# Mutating a minibinder against the toxin RelE

The target was the addiction module toxin RelE from an unclassified member of Candidatus Omnitrophota, and the sequence used may be a single domain of the protein.

Target sequence: MRYQLVFTSRAKKDLNRLPASLLDRFTKAFEQIARDPYCGKALKGELHNLFSYRMGDYRIIYQIEKNKVTVIVLKIGHRKDVYK

Starting minibinder, 63 residues: EEDITFDEAEKVAKKAVEVYKKNGSEKIAKKYYKSFPKKNGLSSKSYSLIYLLFKLYILQEEQ

Structure prediction before any mutation:
Amino acid sequence: MRYQLVFTSRAKKDLNRLPASLLDRFTKAFEQIARDPYCGKALKGELHNLFSYRMGDYRIIYQIEKNKVTVIVLKIGHRKDVYK
Amino acid sequence: EEDITFDEAEKVAKKAVEVYKKNGSEKIAKKYYKSFPKKNGLSSKSYSLIYLLFKLYILQEEQ
Repeated sequence: MRYQLVFTSRAKKDLNRLPASLLDRFTKAFEQIARDPYCGKALKGELHNLFSYRMGDYRIIYQIEKNKVTVIVLKIGHRKDVYK
Repeated sequence: EEDITFDEAEKVAKKAVEVYKKNGSEKIAKKYYKSFPKKNGLSSKSYSLIYLLFKLYILQEEQ
């Protein structure tokens, strides 16, 4: 079963700003998330299903909508910037 | 040169998926979307983003 990926306006802008040299690696990361979104690290918080996928110094922050078989990609960025 | 927007790249990628499905050929689909940035004065990064979305969307078509 594969999850559909959708991108928020923030995530779309983040993806557009990534260095072109990393886009191949991000493609593979998104493919893995789509196949098994629980492969990411669950983030602490207010009981929301937030997850972080690590790709080197970058992180993909996303939310799982299990009932819709959908991953909502919220933000993408360097680990020092992405959690603010 | 300017970079393609996500929404425009998504439209191009979805069209390329239709070409892929019709022809059974990733090469033919690539030929389709490779011309788009050149015709519209878009950067080489635009190819990379369109390619990323193309790969993601053909995965979703395989379910």

The site lay in the target's N-terminal half, across a strand, the following helices and nearby loops. It combined hydrophobic residues such as F7, L15, L23 and F30 with charged ones such as K12, D24 and E31. The binder met it mainly with its third helix, joined by its N-terminal loop and the start of its first helix.

All structures and outcomes here came from computation, with no experimental measurement. Each candidate was made from the best design so far, called the baseline, and compared with it.

## Candidate 1: K45L

K45L lowered predicted affinity and was dropped. In the binder's third helix, K45 had hydrogen bonded to the backbone of target N16 and L18 and rested against A20. With leucine, the complex could not be modelled reliably. A leucine side chain cannot donate hydrogen bonds, which suggested that this position needed a polar tip.

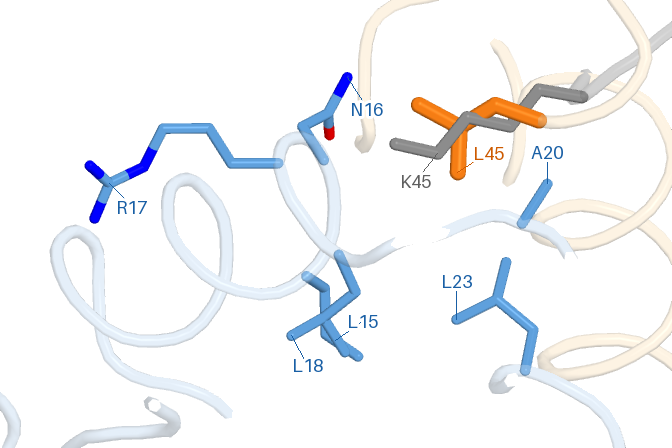
K45L near target N16, L18 and A20, with the old side chain in gray, the new one in orange and target residues in blue. Each close-up shows one of several predicted models, with close polar atoms joined by dashes; the text counts only contacts that most of the models share.

## Candidate 2: D7W

D7W scored below the baseline and was set aside. Binder D7, in the first helix, had formed a salt bridge with target K12, whereas the uncharged tryptophan found no lasting partner. Neighboring binder F6 also lost its contact with target F7 and its backbone hydrogen bond to N16. The charge pair may have helped hold this end of the helix in place.

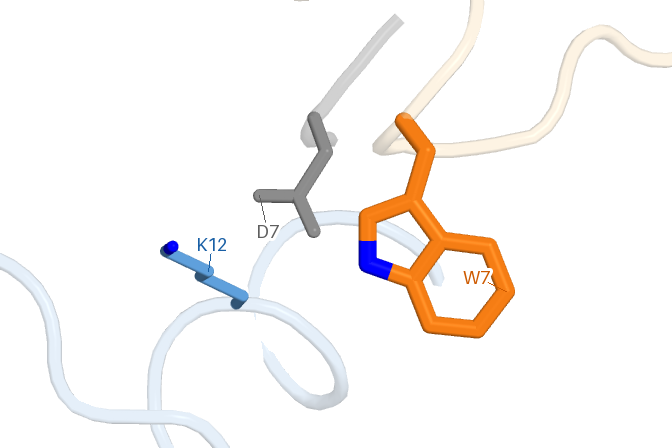
D7W beside target K12.

## Candidate 3: Y51R

Y51R was predicted to strengthen binding and entered the baseline. Binder Y51, in the third helix, had only grazed target D24. Arginine, long and positively charged, formed a salt bridge with it, a plausible source of the gain. Elsewhere, binder Q63 gained contact with target R2 and a hydrogen bond to its backbone, while binder I4 and F6 lost their backbone hydrogen bonds to N16.

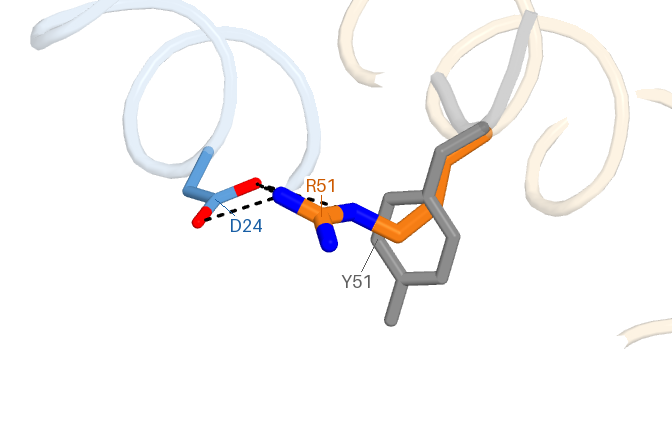
Y51R beside target D24.

## Candidate 4: F6Y and L56A

Together, F6Y and L56A made predicted affinity much lower, and neither was kept. Binder F6 had lain against target F7, K12 and L15, but tyrosine retained only K12. In the third helix, L56 had reached target F7, F30 and E31, but alanine reached only F7. The salt bridge from binder D7 to target K12 also disappeared.

A hydroxyl is costly to bury among nonpolar groups, and alanine fills much less space than leucine. Either mutation, or both, could have caused the drop.

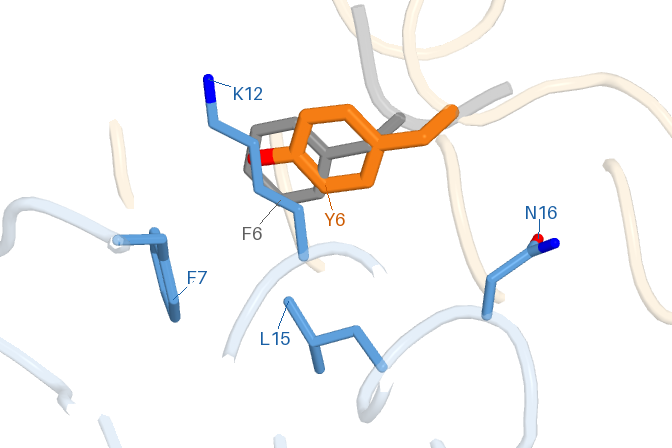
F6Y among target F7, K12, L15 and N16.

## Candidate 5: K55R

K55R left predicted affinity about the same, so the baseline stood. Binder K55, in the third helix, had leaned against target T27. Arginine kept that contact and added a salt bridge with E31, and binder I4 recovered its backbone hydrogen bond to N16. The new contacts brought no clear benefit, perhaps because pairing charges at a protein surface means giving up favorable interactions with water.

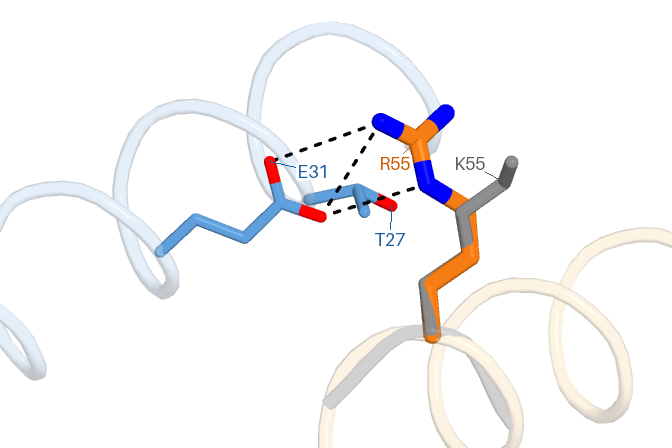
K55R near target T27 and E31.

## Candidate 6: T5N and Q60V

The combination of T5N and Q60V scored above the baseline, and both were carried forward. Binder position 5, in the N-terminal loop, only brushed target N16 before and after. Position 60, late in the third helix, lay against target Q4 as either glutamine or valine. Binder F6 regained its backbone hydrogen bond to N16, while L52 lost contact with target L23.

Valine may have offered a compact nonpolar surface to the target's strand, or asparagine may have adjusted the loop. The contacts did not settle which mutation mattered.

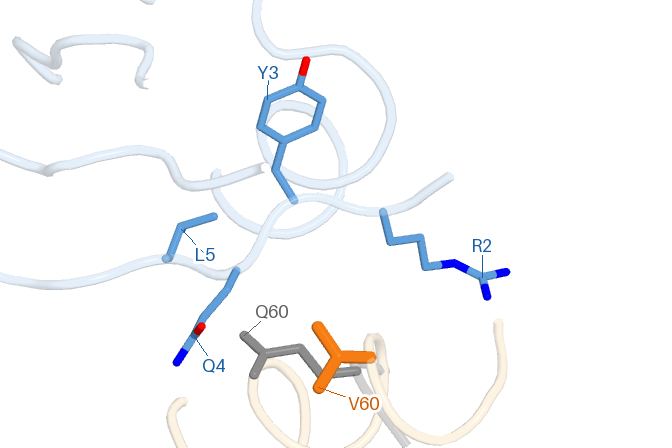
Q60V near target R2, Y3, Q4 and L5.

## Candidate 7: K55R and L56P

Pairing K55R with L56P was predicted to weaken binding sharply, and the pair was discarded. Binder R55 again bridged to target E31. Proline at 56, however, touched only target L5, giving up the leucine's contacts with F7, F30 and E31. Binder L49 also lost contact with target L15.

Proline lacks the backbone NH needed for helical hydrogen bonding and tends to bend a helix. Since K55R alone had been neutral on an earlier baseline, proline was the likelier cause.

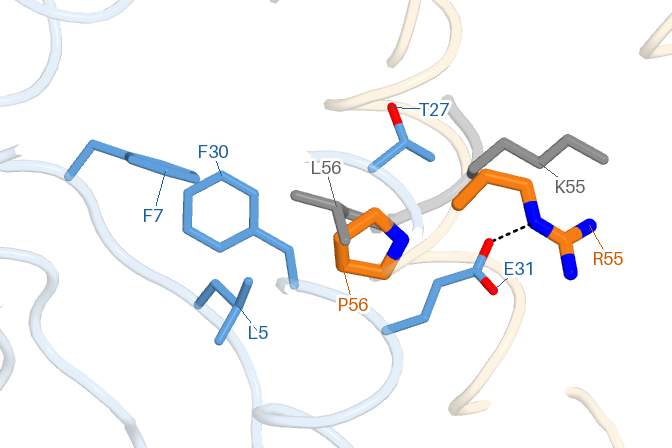
L56P and K55R near target L5, F7, T27, F30 and E31.

## Candidate 8: K45Q and K55R

Predicted affinity was higher with K45Q and K55R, and both joined the baseline. Binder Q45 preserved the lysine's hydrogen bonds to the backbone of target N16 and L18, and traded contact with A20 for P19 and L23. R55 added its salt bridge to target E31. Nearby, binder S48 gained contact with target A20 and a hydrogen bond to D24, although L49 and L52 lost touch with L15.

Glutamine's amide donates hydrogen bonds without carrying a charge. Taken with K45L, this suggested that position 45 needed a donor more than a positive charge. K45Q was not tried alone, so the gain belonged to the pair.

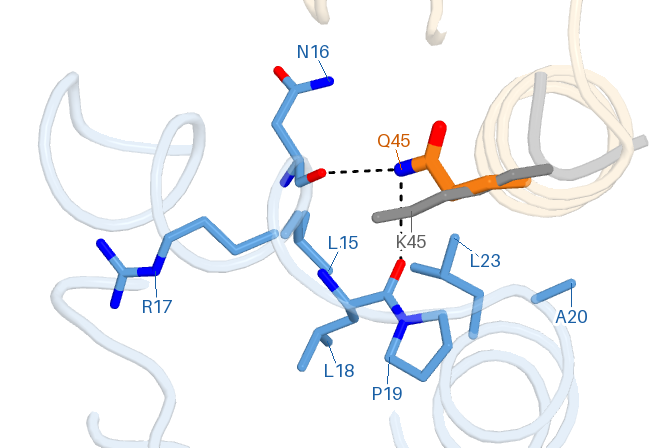
K45Q near target N16, L18, P19 and L23.

## Candidate 9: E1M and N5D

E1M with N5D scored about level with the baseline and was not adopted. Binder position 1 made no persistent contact as glutamate or methionine, and aspartate at 5 only skimmed target N16, as asparagine had. At the other end of the binder, Q63 picked up contact with target M1. Both mutations lay in a peripheral loop, where side-chain identity seemed to matter little.

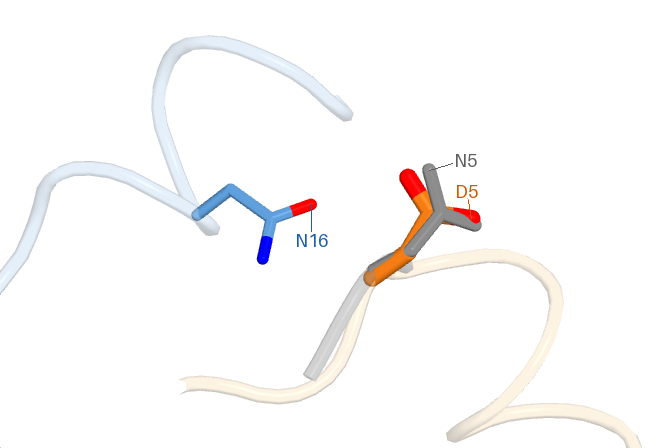
N5D beside target N16.

## Candidate 10: L56P

On its own, L56P was expected to hurt binding severely and was rejected. Binder L56 had nestled against target L5, F7, F30 and E31, and with proline no dependable binding arrangement emerged. This isolated the mutation as sufficient for a large predicted loss, probably because it both removed hydrophobic bulk and disturbed the main binding helix.

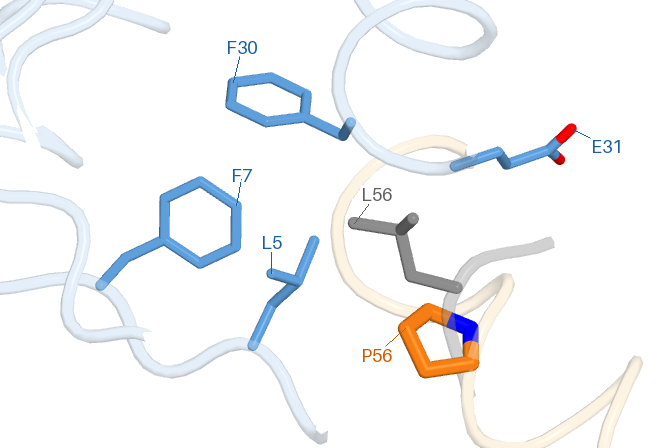
L56P near target L5, F7, F30 and E31.

## Candidate 11: F6I and E62D

F6I with E62D scored far below the baseline, and neither was retained. Binder F6 had contacted target F7, K12 and L15, with a backbone hydrogen bond to N16, while E62, at the end of the third helix, had scarcely reached target R2. The mutant's placement was too uncertain to assign new contacts.

Isoleucine is hydrophobic, but its branched shape cannot reproduce a flat ring. F6's larger role made it the stronger suspect, though the shorter acid at 62 could not be excluded.

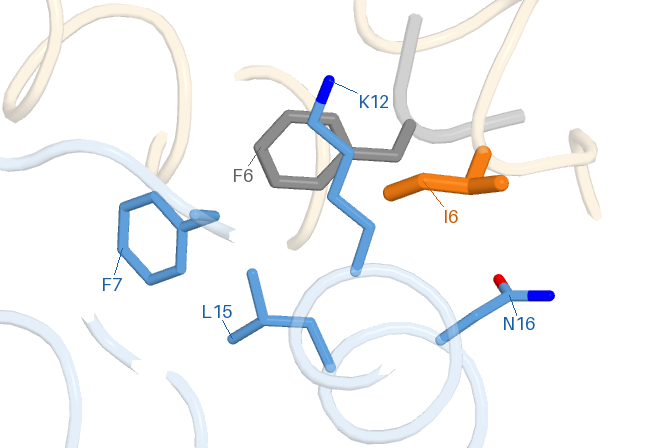
F6I near target F7, K12, L15 and N16.

## Candidate 12: Y57L

Y57L was expected to help binding and became part of the baseline. Neither tyrosine nor leucine at this third-helix position kept contact with the target, so the contacts did not explain the gain. Leucine favors helices and might have steadied the binder next to L56.

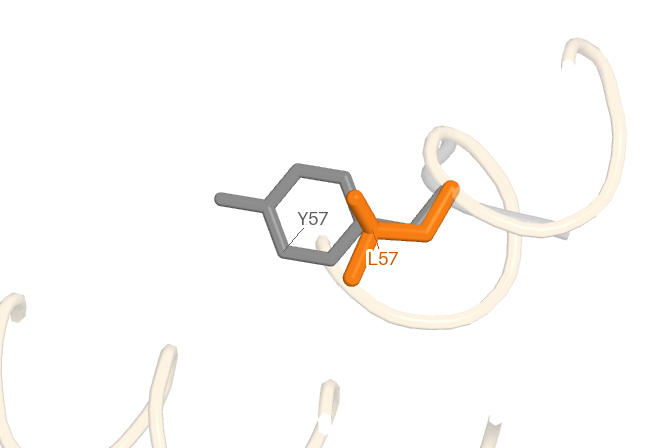
Y57L, with no target residue close enough to be drawn.

## Candidate 13: L56P

In the baseline containing L57, L56P made predicted affinity far lower and was discarded. Binder L56 had still contacted target L5, F7, F30 and E31, and the proline variant again yielded no trustworthy complex. The new neighbor evidently did not compensate for proline in this helix.

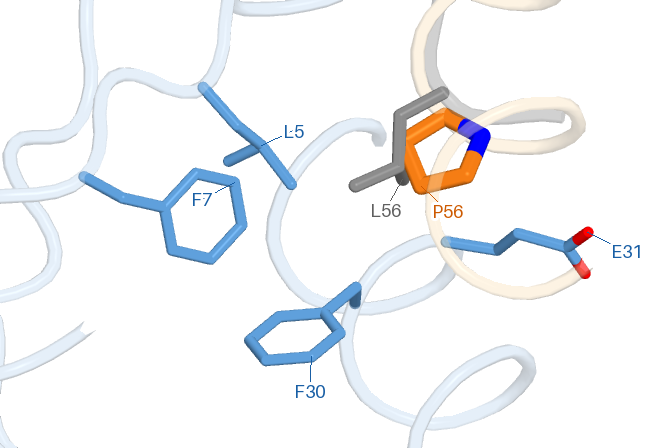
L56P beside target L5, F7, F30 and E31.

## Candidate 14: S48A

S48A was predicted to weaken binding, so serine stayed. Binder S48, in the third helix, had touched target A20 and L23 and hydrogen bonded to D24. Alanine kept the packing but lacked the hydroxyl for that bond. Binder R51 recovered a salt bridge with D24 that had lapsed in the baseline, while L52 lost contact with target F26 and L56 with L5. The hydroxyl seemed to matter more than alanine's greater helix propensity.

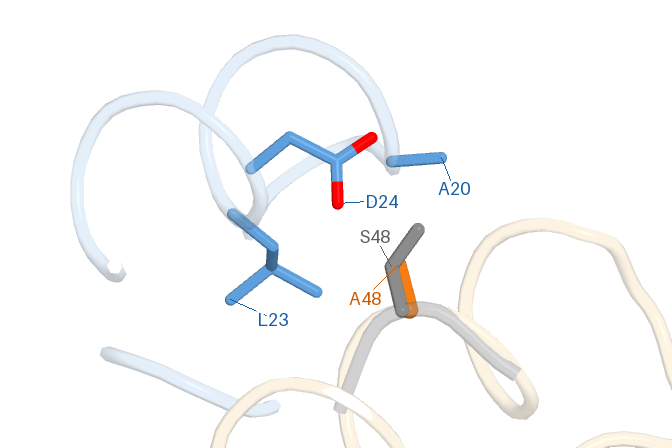
S48A near target A20, L23 and D24.

## Candidate 15: S44K

With S44K, predicted affinity hardly changed, and the baseline was kept. Binder position 44, early in the third helix, made only glancing contact with target A20 as either serine or lysine. That alanine offered no charged partner, so the longer side chain probably had little to gain.

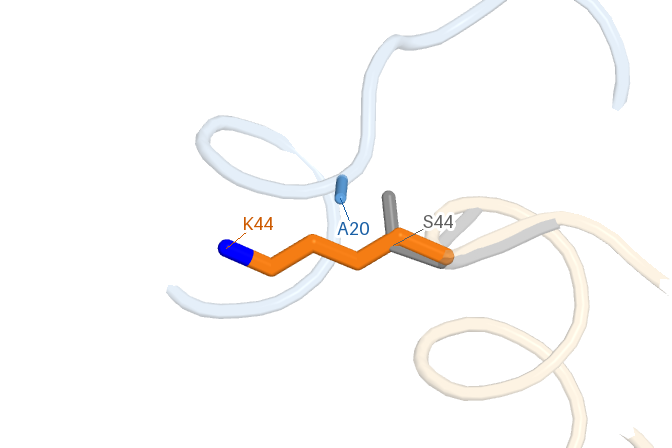
S44K beside target A20.

## Candidate 16: I28A and L56P

I28A combined with L56P scored far below the baseline, and both were dropped. Binder position 28, in the second helix, stayed clear of the target either way. Proline at 56 kept contact with target L5 and F30 but lost F7 and E31. Binder L53 now touched target F7, while Q45 lost its hydrogen bond to L18 and its contact with P19. L56P alone had already produced a large drop, so any effect of I28A remained unknown.

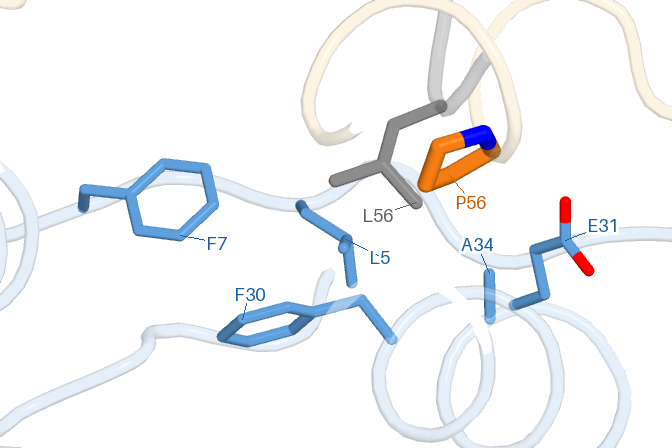
L56P near target L5, F7, F30, E31 and A34.

## The final design

The best design overall was candidate 12, carrying T5N, K45Q, Y51R, K55R, Y57L and Q60V. Its predicted affinity was far higher than that of the starting design, and its interface was modelled with confidence.

Final sequence: EEDINFDEAEKVAKKAVEVYKKNGSEKIAKKYYKSFPKKNGLSSQSYSLIRLLFRLLILVEEQ

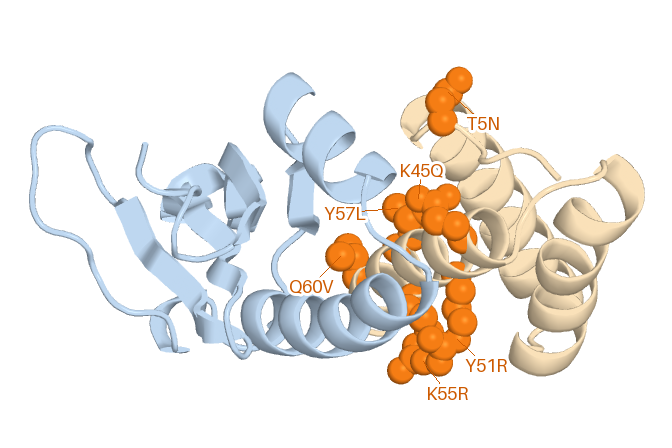
The final complex, with the target in pale blue, the binder in pale orange and side chains that differ from the start as orange spheres.

## What this target wants from a binder

The predictions favored an unbroken third helix with bulky nonpolar side chains facing the target: binder L49 against target L23, L52 against F26, T27 and F30, and L56 against L5, F7, F30 and E31. Binder L59, V60 and Q63 extended the interface toward the target's N-terminus. In the first helix, phenylalanine appeared best suited to position 6, against target F7, K12 and L15, though its replacements were only tried alongside other mutations.

Around this center, the models favored matched polar groups: an acid at binder position 7 for target K12, a donor such as glutamine at 45 for the backbone of N16 and L18, and serine at 48 for D24. Arginine was favored over tyrosine at 51, although its bridge to D24 was absent from the final model. Arginine at 55 paired with target E31 but was neutral alone. Leucine was preferred to tyrosine at 57, outside the direct contacts.

Above all, the predictions argued against proline at 56. They also disfavored nonpolar replacements for the polar side chains at 7, 45 and 48, and cautioned against shrinking L56 or reshaping F6.